# Fitting a minibinder to a CerR family C-terminal domain

The binder covers a largely helical surface of a CerR family C-terminal domain-containing protein from Enterobacterales. This surface is rich in leucine, isoleucine and valine, with arginines and glutamates around its edges. The binder, 90 residues long, meets it mainly through helix 4, helix 1 and the loop after helix 1.

Target sequence: REPLAPTEAYPLIHRQVIAPMHERLCRLLSAATGIDEHATRLVLHTHALIGEVLSFRVARETIRRQAGWQEIGESEAAQIAAVLSEHIEILVIGLRQRHGA

Starting binder sequence: MSFAEVVFGDKPATKEEWIEAMKREARELGIDISDKEVRAIVTGFFKFLRDPDDDDAKYVIAAMLFAILRLEMLLRRRERRERERERRSQ

In silico complex, binder last:
Amino acid sequence: REPLAPTEAYPLIHRQVIAPMHERLCRLLSAATGIDEHATRLVLHTHALIGEVLSFRVARETIRRQAGWQEIGESEAAQIAAVLSEHIEILVIGLRQRHGA
Amino acid sequence: MSFAEVVFGDKPATKEEWIEAMKREARELGIDISDKEVRAIVTGFFKFLRDPDDDDAKYVIAAMLFAILRLEMLLRRRERRERERERRSQ
């Protein structure tokens, strides 16, 4: 068998760190919205939230070009954080309304 | 370095910069988290990263930390508003 590859190292990190953090995030979103923490749609909303936040790191070049930024320093990062904070709040409000209705 | 800059900025942050940024962010958001707990979280993910430039796992974890802190802040704000509503209705 091949020696341990980078993709095999990722499952170990996932089990020990990423999965417990993902589960905590599901519990928090569940507490905020009233949706069951194991419901598929809650899990998928949690994943989408993580992906939304992560995209501002992964797609840095696109963001710099679209925003007209030379770099992402303190001011630029604060603007990203402000938008994401608004999205998270809107998500929670919207999910509470849809769950309650 | 702010927590936003640690997570989204171009400059890499050291383990101590992560710890200090997370502690400061939690205080500003009104989240009750101890120095010991912050250090355990940050040390935990740095322990599993062999290369400080490994962005895949580090930034997935950072994104989750950002979201966790925001959701905890929203829950605490809701609890405060509910307590104030009960006092007003008395």

Every structure and outcome here comes from computation, and none from measurement. Each design makes replacements in the parent, the best binder so far, and is compared with it.

## 1. What does F66M+L74Q do to helix 4?

Binder F66 lies against target V53, A81, L84 and I88, and binder L74 against target I88 and E89. Predicted affinity decreases sharply. M66 finds no lasting partner, Q74 keeps only E89, and the binder settles into a different position. Losing hydrophobic cover around target I88 is a plausible cause, though the two replacements cannot be separated.

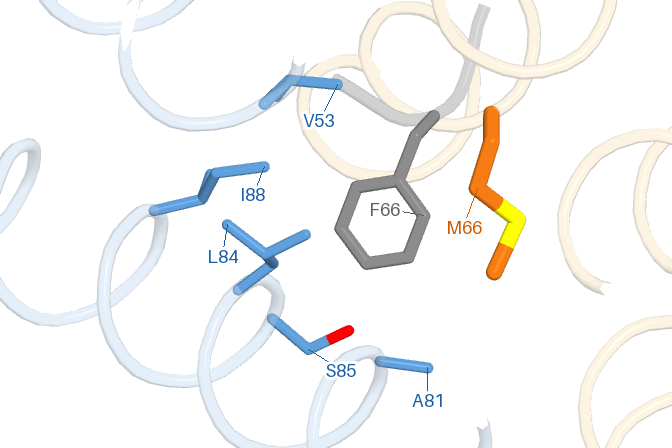
F66M beside target V53, A81, L84 and I88, with the old side chain gray, the new one orange and target residues blue, as in all the close-ups. Only one of the repeated predictions is pictured each time, with dashes for its possible hydrogen bonds; only those that persist from model to model count as bonds in the text.

## 2. How does A57V+L71E fare?

Also in helix 4, A57 touches target I13, while L71 sits among target L28, L29 and I88. The pair is predicted to diminish binding. V57 loses I13 and E71 loses I88. Placing a carboxylate against the two leucines is probably costly, but V57 may contribute too.

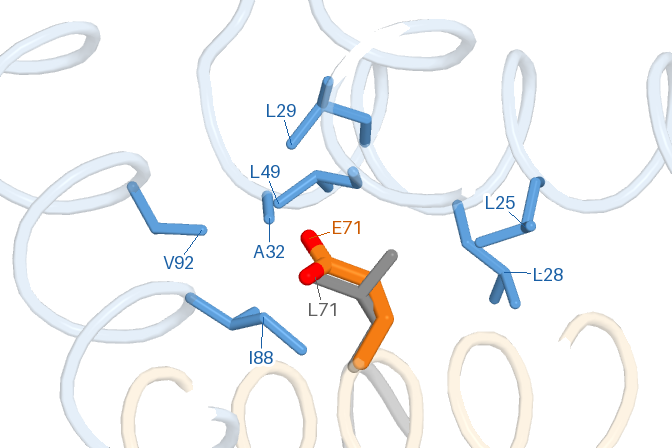
L71E among target L25, L28, L29 and I88.

## 3. What follows from F48N+R70S?

F48, in binder helix 3, rests on target Q16 and V17. R70, in helix 4, hydrogen-bonds to target S85 and leans on I88. The predicted effect is negative. N48 only grazes target P6, and S70 hardly reaches S85 or I88. Both side chains seem too short to do their predecessors' work.

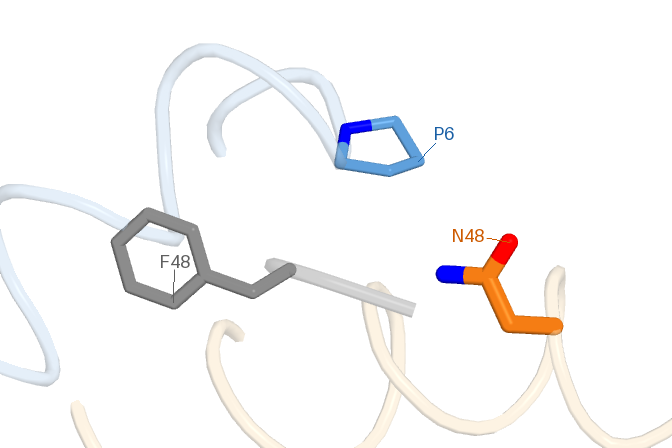
F48N near target P6, with the old binder superimposed on the new pose.

## 4. How does the interface take Y59F+A67M?

In helix 4, Y59 lies along target R57, and A67 faces target L25 and L49. This design is less likely to bind, by the model. F59 keeps R57, and M67 extends its contacts to target I50 and V53. Methionine may crowd a space suited to alanine, or the tyrosine hydroxyl may matter.

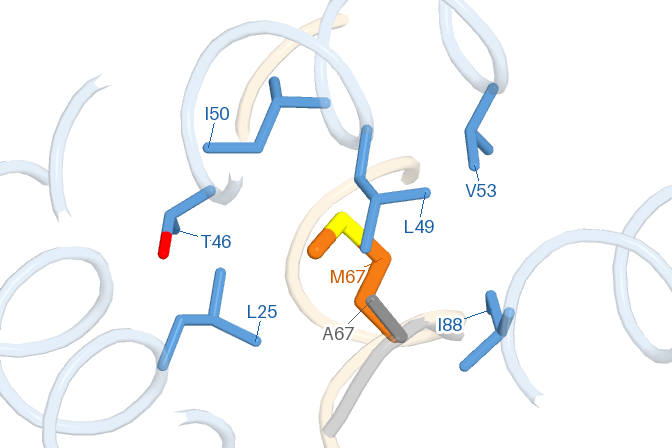
A67M facing target L25, L49, I50 and V53.

## 5. What does a ring bring in V60F?

V60, in helix 4, only brushes target I18 and L54. Predicted affinity is about the same after the replacement, so the parent stays. F60 makes firmer contact with target I18 and reaches I50. There appears to be room for a ring, without any clear benefit from it.

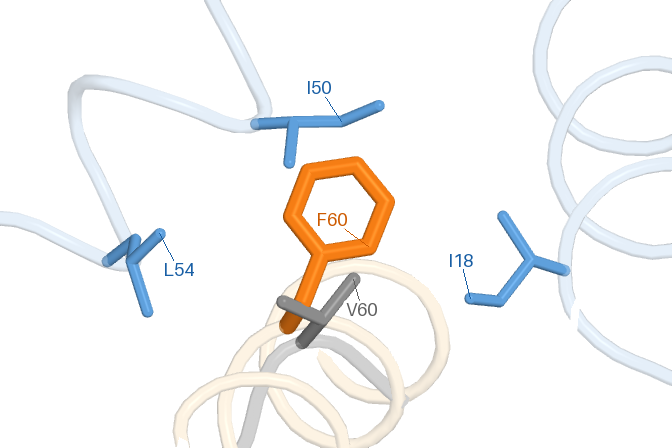
V60F near target I18, I50 and L54.

## 6. Does E5V matter in helix 1?

Binder E5 touches target G73 and E74, bringing like charges close together. The predicted effect is neutral. V5 removes that pairing and adds target A77, while binder S2 gains hydrogen bonds to E74. The repulsion may have been mild at this edge of the interface.

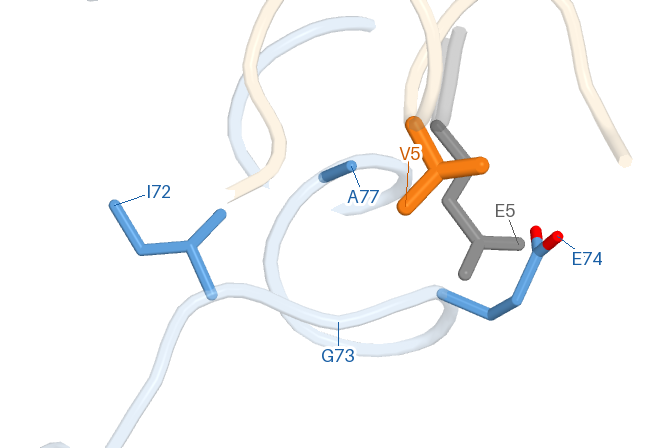
E5V beside target G73, E74 and A77.

## 7. What about E5N at the same spot?

The parent still has E5 against target G73 and E74. With asparagine, predicted affinity is again essentially unchanged. N5 hydrogen-bonds to target E74, as does binder S2. Position 5 seems to accept charged, polar and hydrophobic side chains alike.

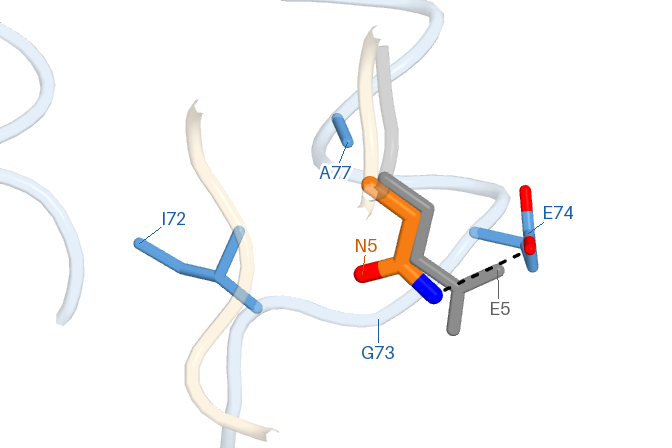
E5N beside target G73, E74 and A77.

## 8. How does R70W sit in helix 4?

Binder R70 offers a hydrogen bond to target S85 and contact with I88. Predicted affinity is much lower with tryptophan. W70 touches both residues and bonds to the S85 backbone, but the binder moves, and helix 1 loses its contacts with target G73 and A77. The rigid ring system may not fit in the original arrangement.

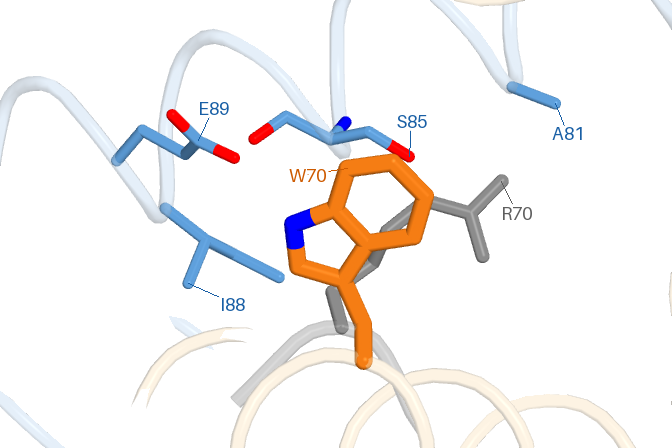
R70W next to target S85, I88 and E89.

## 9. What does G44E do in helix 3?

Binder G44 has no consistent contact with the target. The replacement is predicted to boost binding, and this design becomes the parent. E44 has no consistent target partner either, so contacts do not explain the gain. Glutamate favors a helix more than glycine does and may steady the binder's fold.

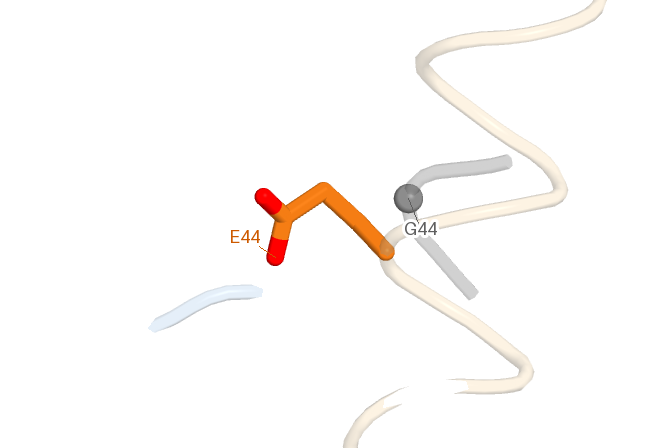
G44E, with no target residue near enough to be drawn.

## 10. How does R70Y compare?

The new parent retains R70, which meets target S85 and I88. Predicted affinity decreases. Y70 touches S85 but gives up both the hydrogen bond and I88. Taken with serine and tryptophan, this suggests that the site suits a long, flexible side chain with a polar tip.

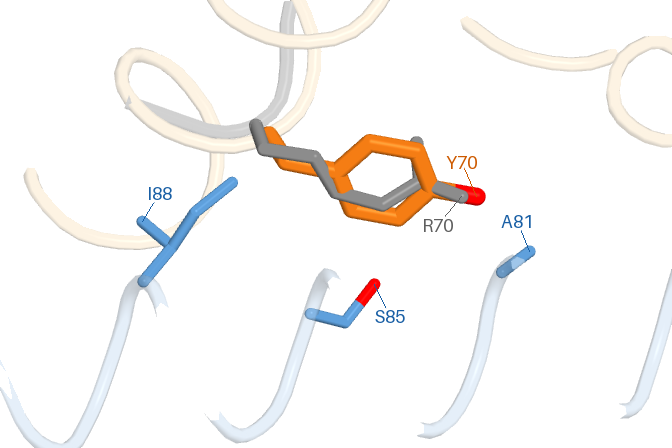
R70Y next to target A81, S85 and I88.

## 11. What comes of F8W+R78D?

F8, in helix 1, nestles among target V53, F56, I80 and L84. R78, in helix 4, hydrogen-bonds to the backbone of target A31 and A32, close to the like-charged R96. The predicted effect is negative. W8 adds contacts, including a hydrogen bond to the V53 backbone, and D78 forms a salt bridge with R96 but loses the backbone bonds. Those bonds may be worth more than the charge match, or tryptophan may be too bulky.

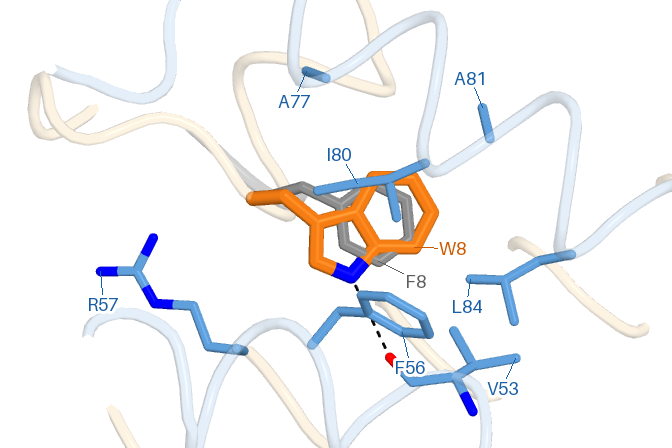
F8W among target V53, F56, I80 and L84.

## 12. What happens with L75R?

L75, in helix 4, covers target L28, A31 and A32. Arginine here is predicted to diminish binding. R75 does not settle on the target, and binder R78 loses its bond to the A32 backbone. This small nonpolar patch probably offers little to a charged side chain.

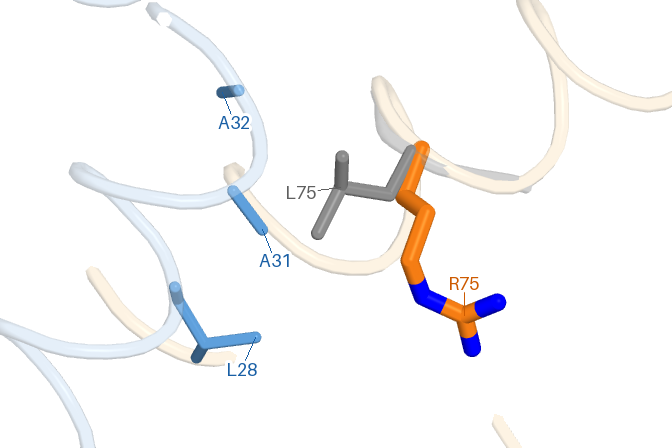
L75R near target L28, A31 and A32.

## 13. Does the change of branching in L71I count?

Binder L71 contacts target L28, L29 and I88. Predicted affinity increases, and L71I joins G44E in the parent. I71 keeps the two leucines but not I88, binder L74 gains target V92, and a few other helix 4 contacts lapse. Isoleucine may let the helix seat better while staying hydrophobic, though the contacts give no clear explanation.

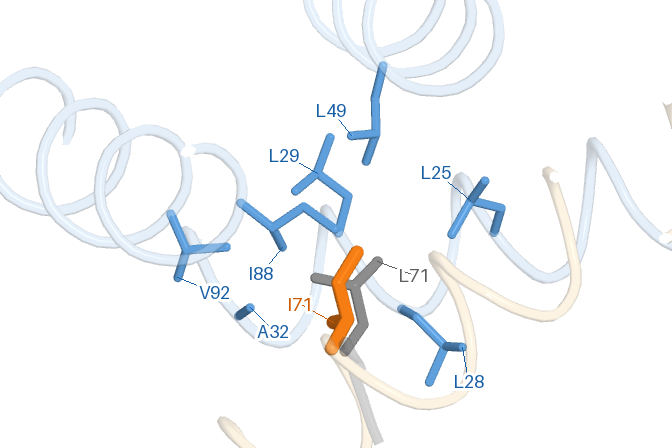
L71I among target L28, L29, I88 and V92.

## 14. What does V7A change in helix 1?

Binder V7 hydrogen-bonds to target R57 through its backbone. The design with alanine is less likely to bind, by the model. A7 only skims R57, and binder M64 loses target I18. Since the old bond came from the main chain, valine's role may be to hold that stretch in place.

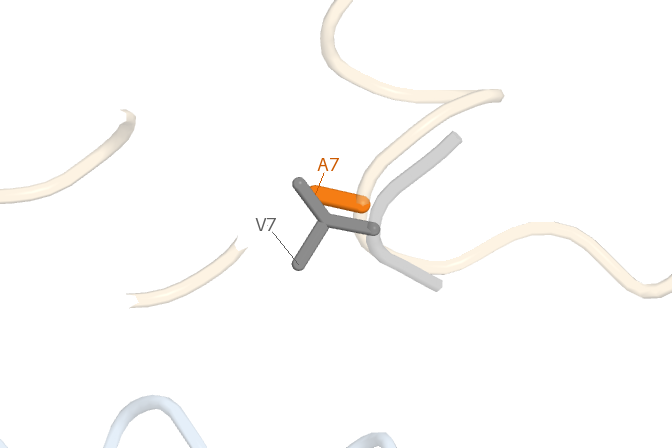
V7A, with no target residue close enough to appear.

## 15. How does A4V+E72D play out?

A4, in helix 1, touches target A77. E72, in helix 4, forms a salt bridge with target R24 and lies against L28. Predicted affinity decreases steeply. V4 adds target A81, while D72 loses the salt bridge and scarcely meets L28. Aspartate is probably too short to reach R24, although crowding by V4 could also contribute.

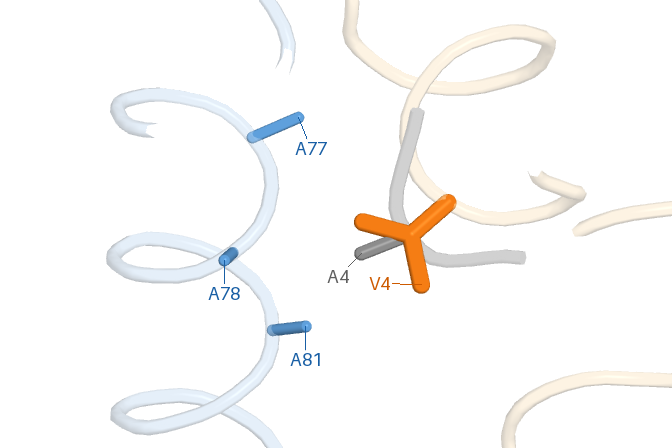
A4V beside target A77, A78 and A81.

## 16. What does lysine do in L75K?

In the current parent, L75 rests on target A31 and A32. The predicted effect is strongly negative. Like arginine, K75 finds no stable partner, and binder R78 again loses its bond to the A32 backbone. Both results suggest that leucine holds this part of helix 4 against the target.

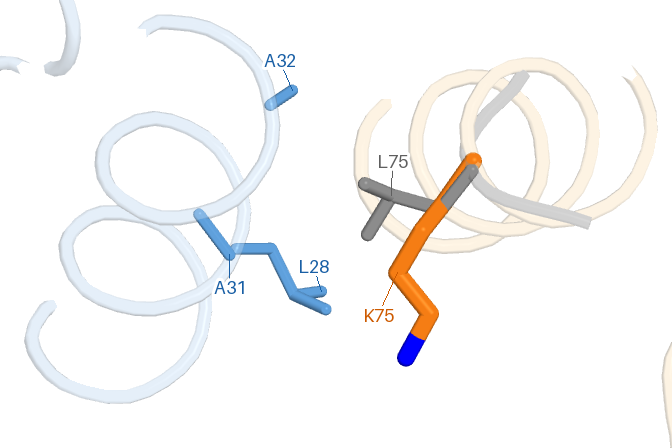
L75K near target L28, A31 and A32.

## 17. What results from E5V+I41F?

Binder E5 still sits by target G73 and E74, while I41, in helix 3, has no regular target contact. Predicted affinity is higher, and both replacements enter the parent. V5 touches E74, binder S2 hydrogen-bonds to it, and F41 reaches target M21. E5V alone was neutral in an earlier parent, which points toward the ring against methionine, but I41F is never tried alone.

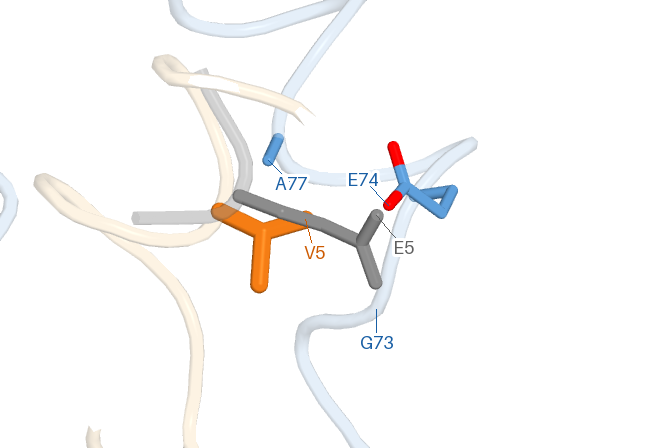
E5V beside target G73, E74 and A77.

## 18. Where does Y59F+I68V lead?

In helix 4, Y59 lies along target R57, and I68 spans target M21, R24, L25 and L28. The pair is predicted to diminish binding greatly. F59 keeps R57 and adds target L54, whereas V68 loses M21 and R24. The shorter valine probably leaves a gap, but Y59F also appeared in design 4 and may share the cost.

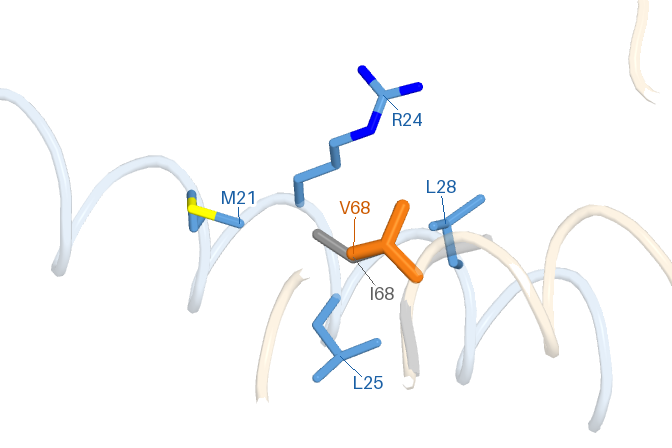
I68V facing target M21, R24, L25 and L28.

## The resulting binder

The best binder is design 17, which carries E5V+I41F+G44E+L71I. Its predicted affinity is much higher than that of the starting binder, and its interface is modelled with confidence.

Final sequence: MSFAVVVFGDKPATKEEWIEAMKREARELGIDISDKEVRAFVTEFFKFLRDPDDDDAKYVIAAMLFAILRIEMLLRRRERRERERERRSQ

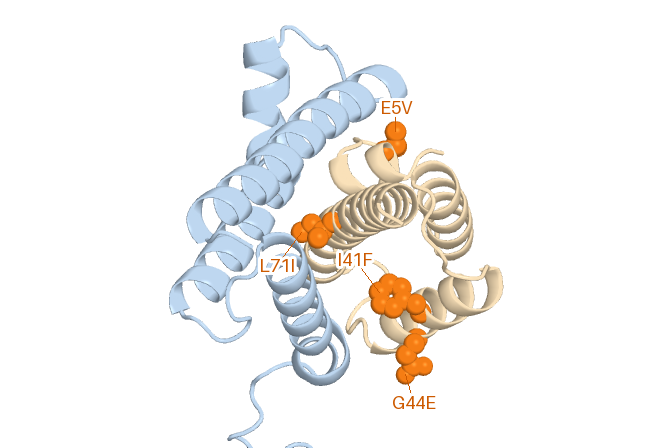
The whole final complex, with the target pale blue, the binder pale orange and the side chains that differ from the start shown as orange spheres.

## What does this target want from a binder?

The predictions favor a hydrophobic face along binder helix 4: F66 against target V53 and L84, A67 and I68 against L25, I71 against L28 and L29, L74 against V92, and L75 against A31 and A32. Binder F8 covers target F56 and I80, while F41 and F48 cover M21 and V17. Several of these preferences rest on paired replacements and remain tentative.

At the rim, the favored designs keep long polar side chains: E72 for target R24, R70 for S85, and R78 for the backbone of A31 and A32. Binder D10, never varied, forms salt bridges with target R60 and R64. Valine is preferred to alanine at binder position 7, and glutamate to glycine at 44, while positions 5 and 60 tolerate the alternatives tried.

The predictions argue against positive charge at binder position 75 and aromatic rings at 70. Less directly, they disfavor negative charge at 71 and shorter side chains at 48, 68 and 72. Extra contacts from a larger side chain do not by themselves raise predicted affinity.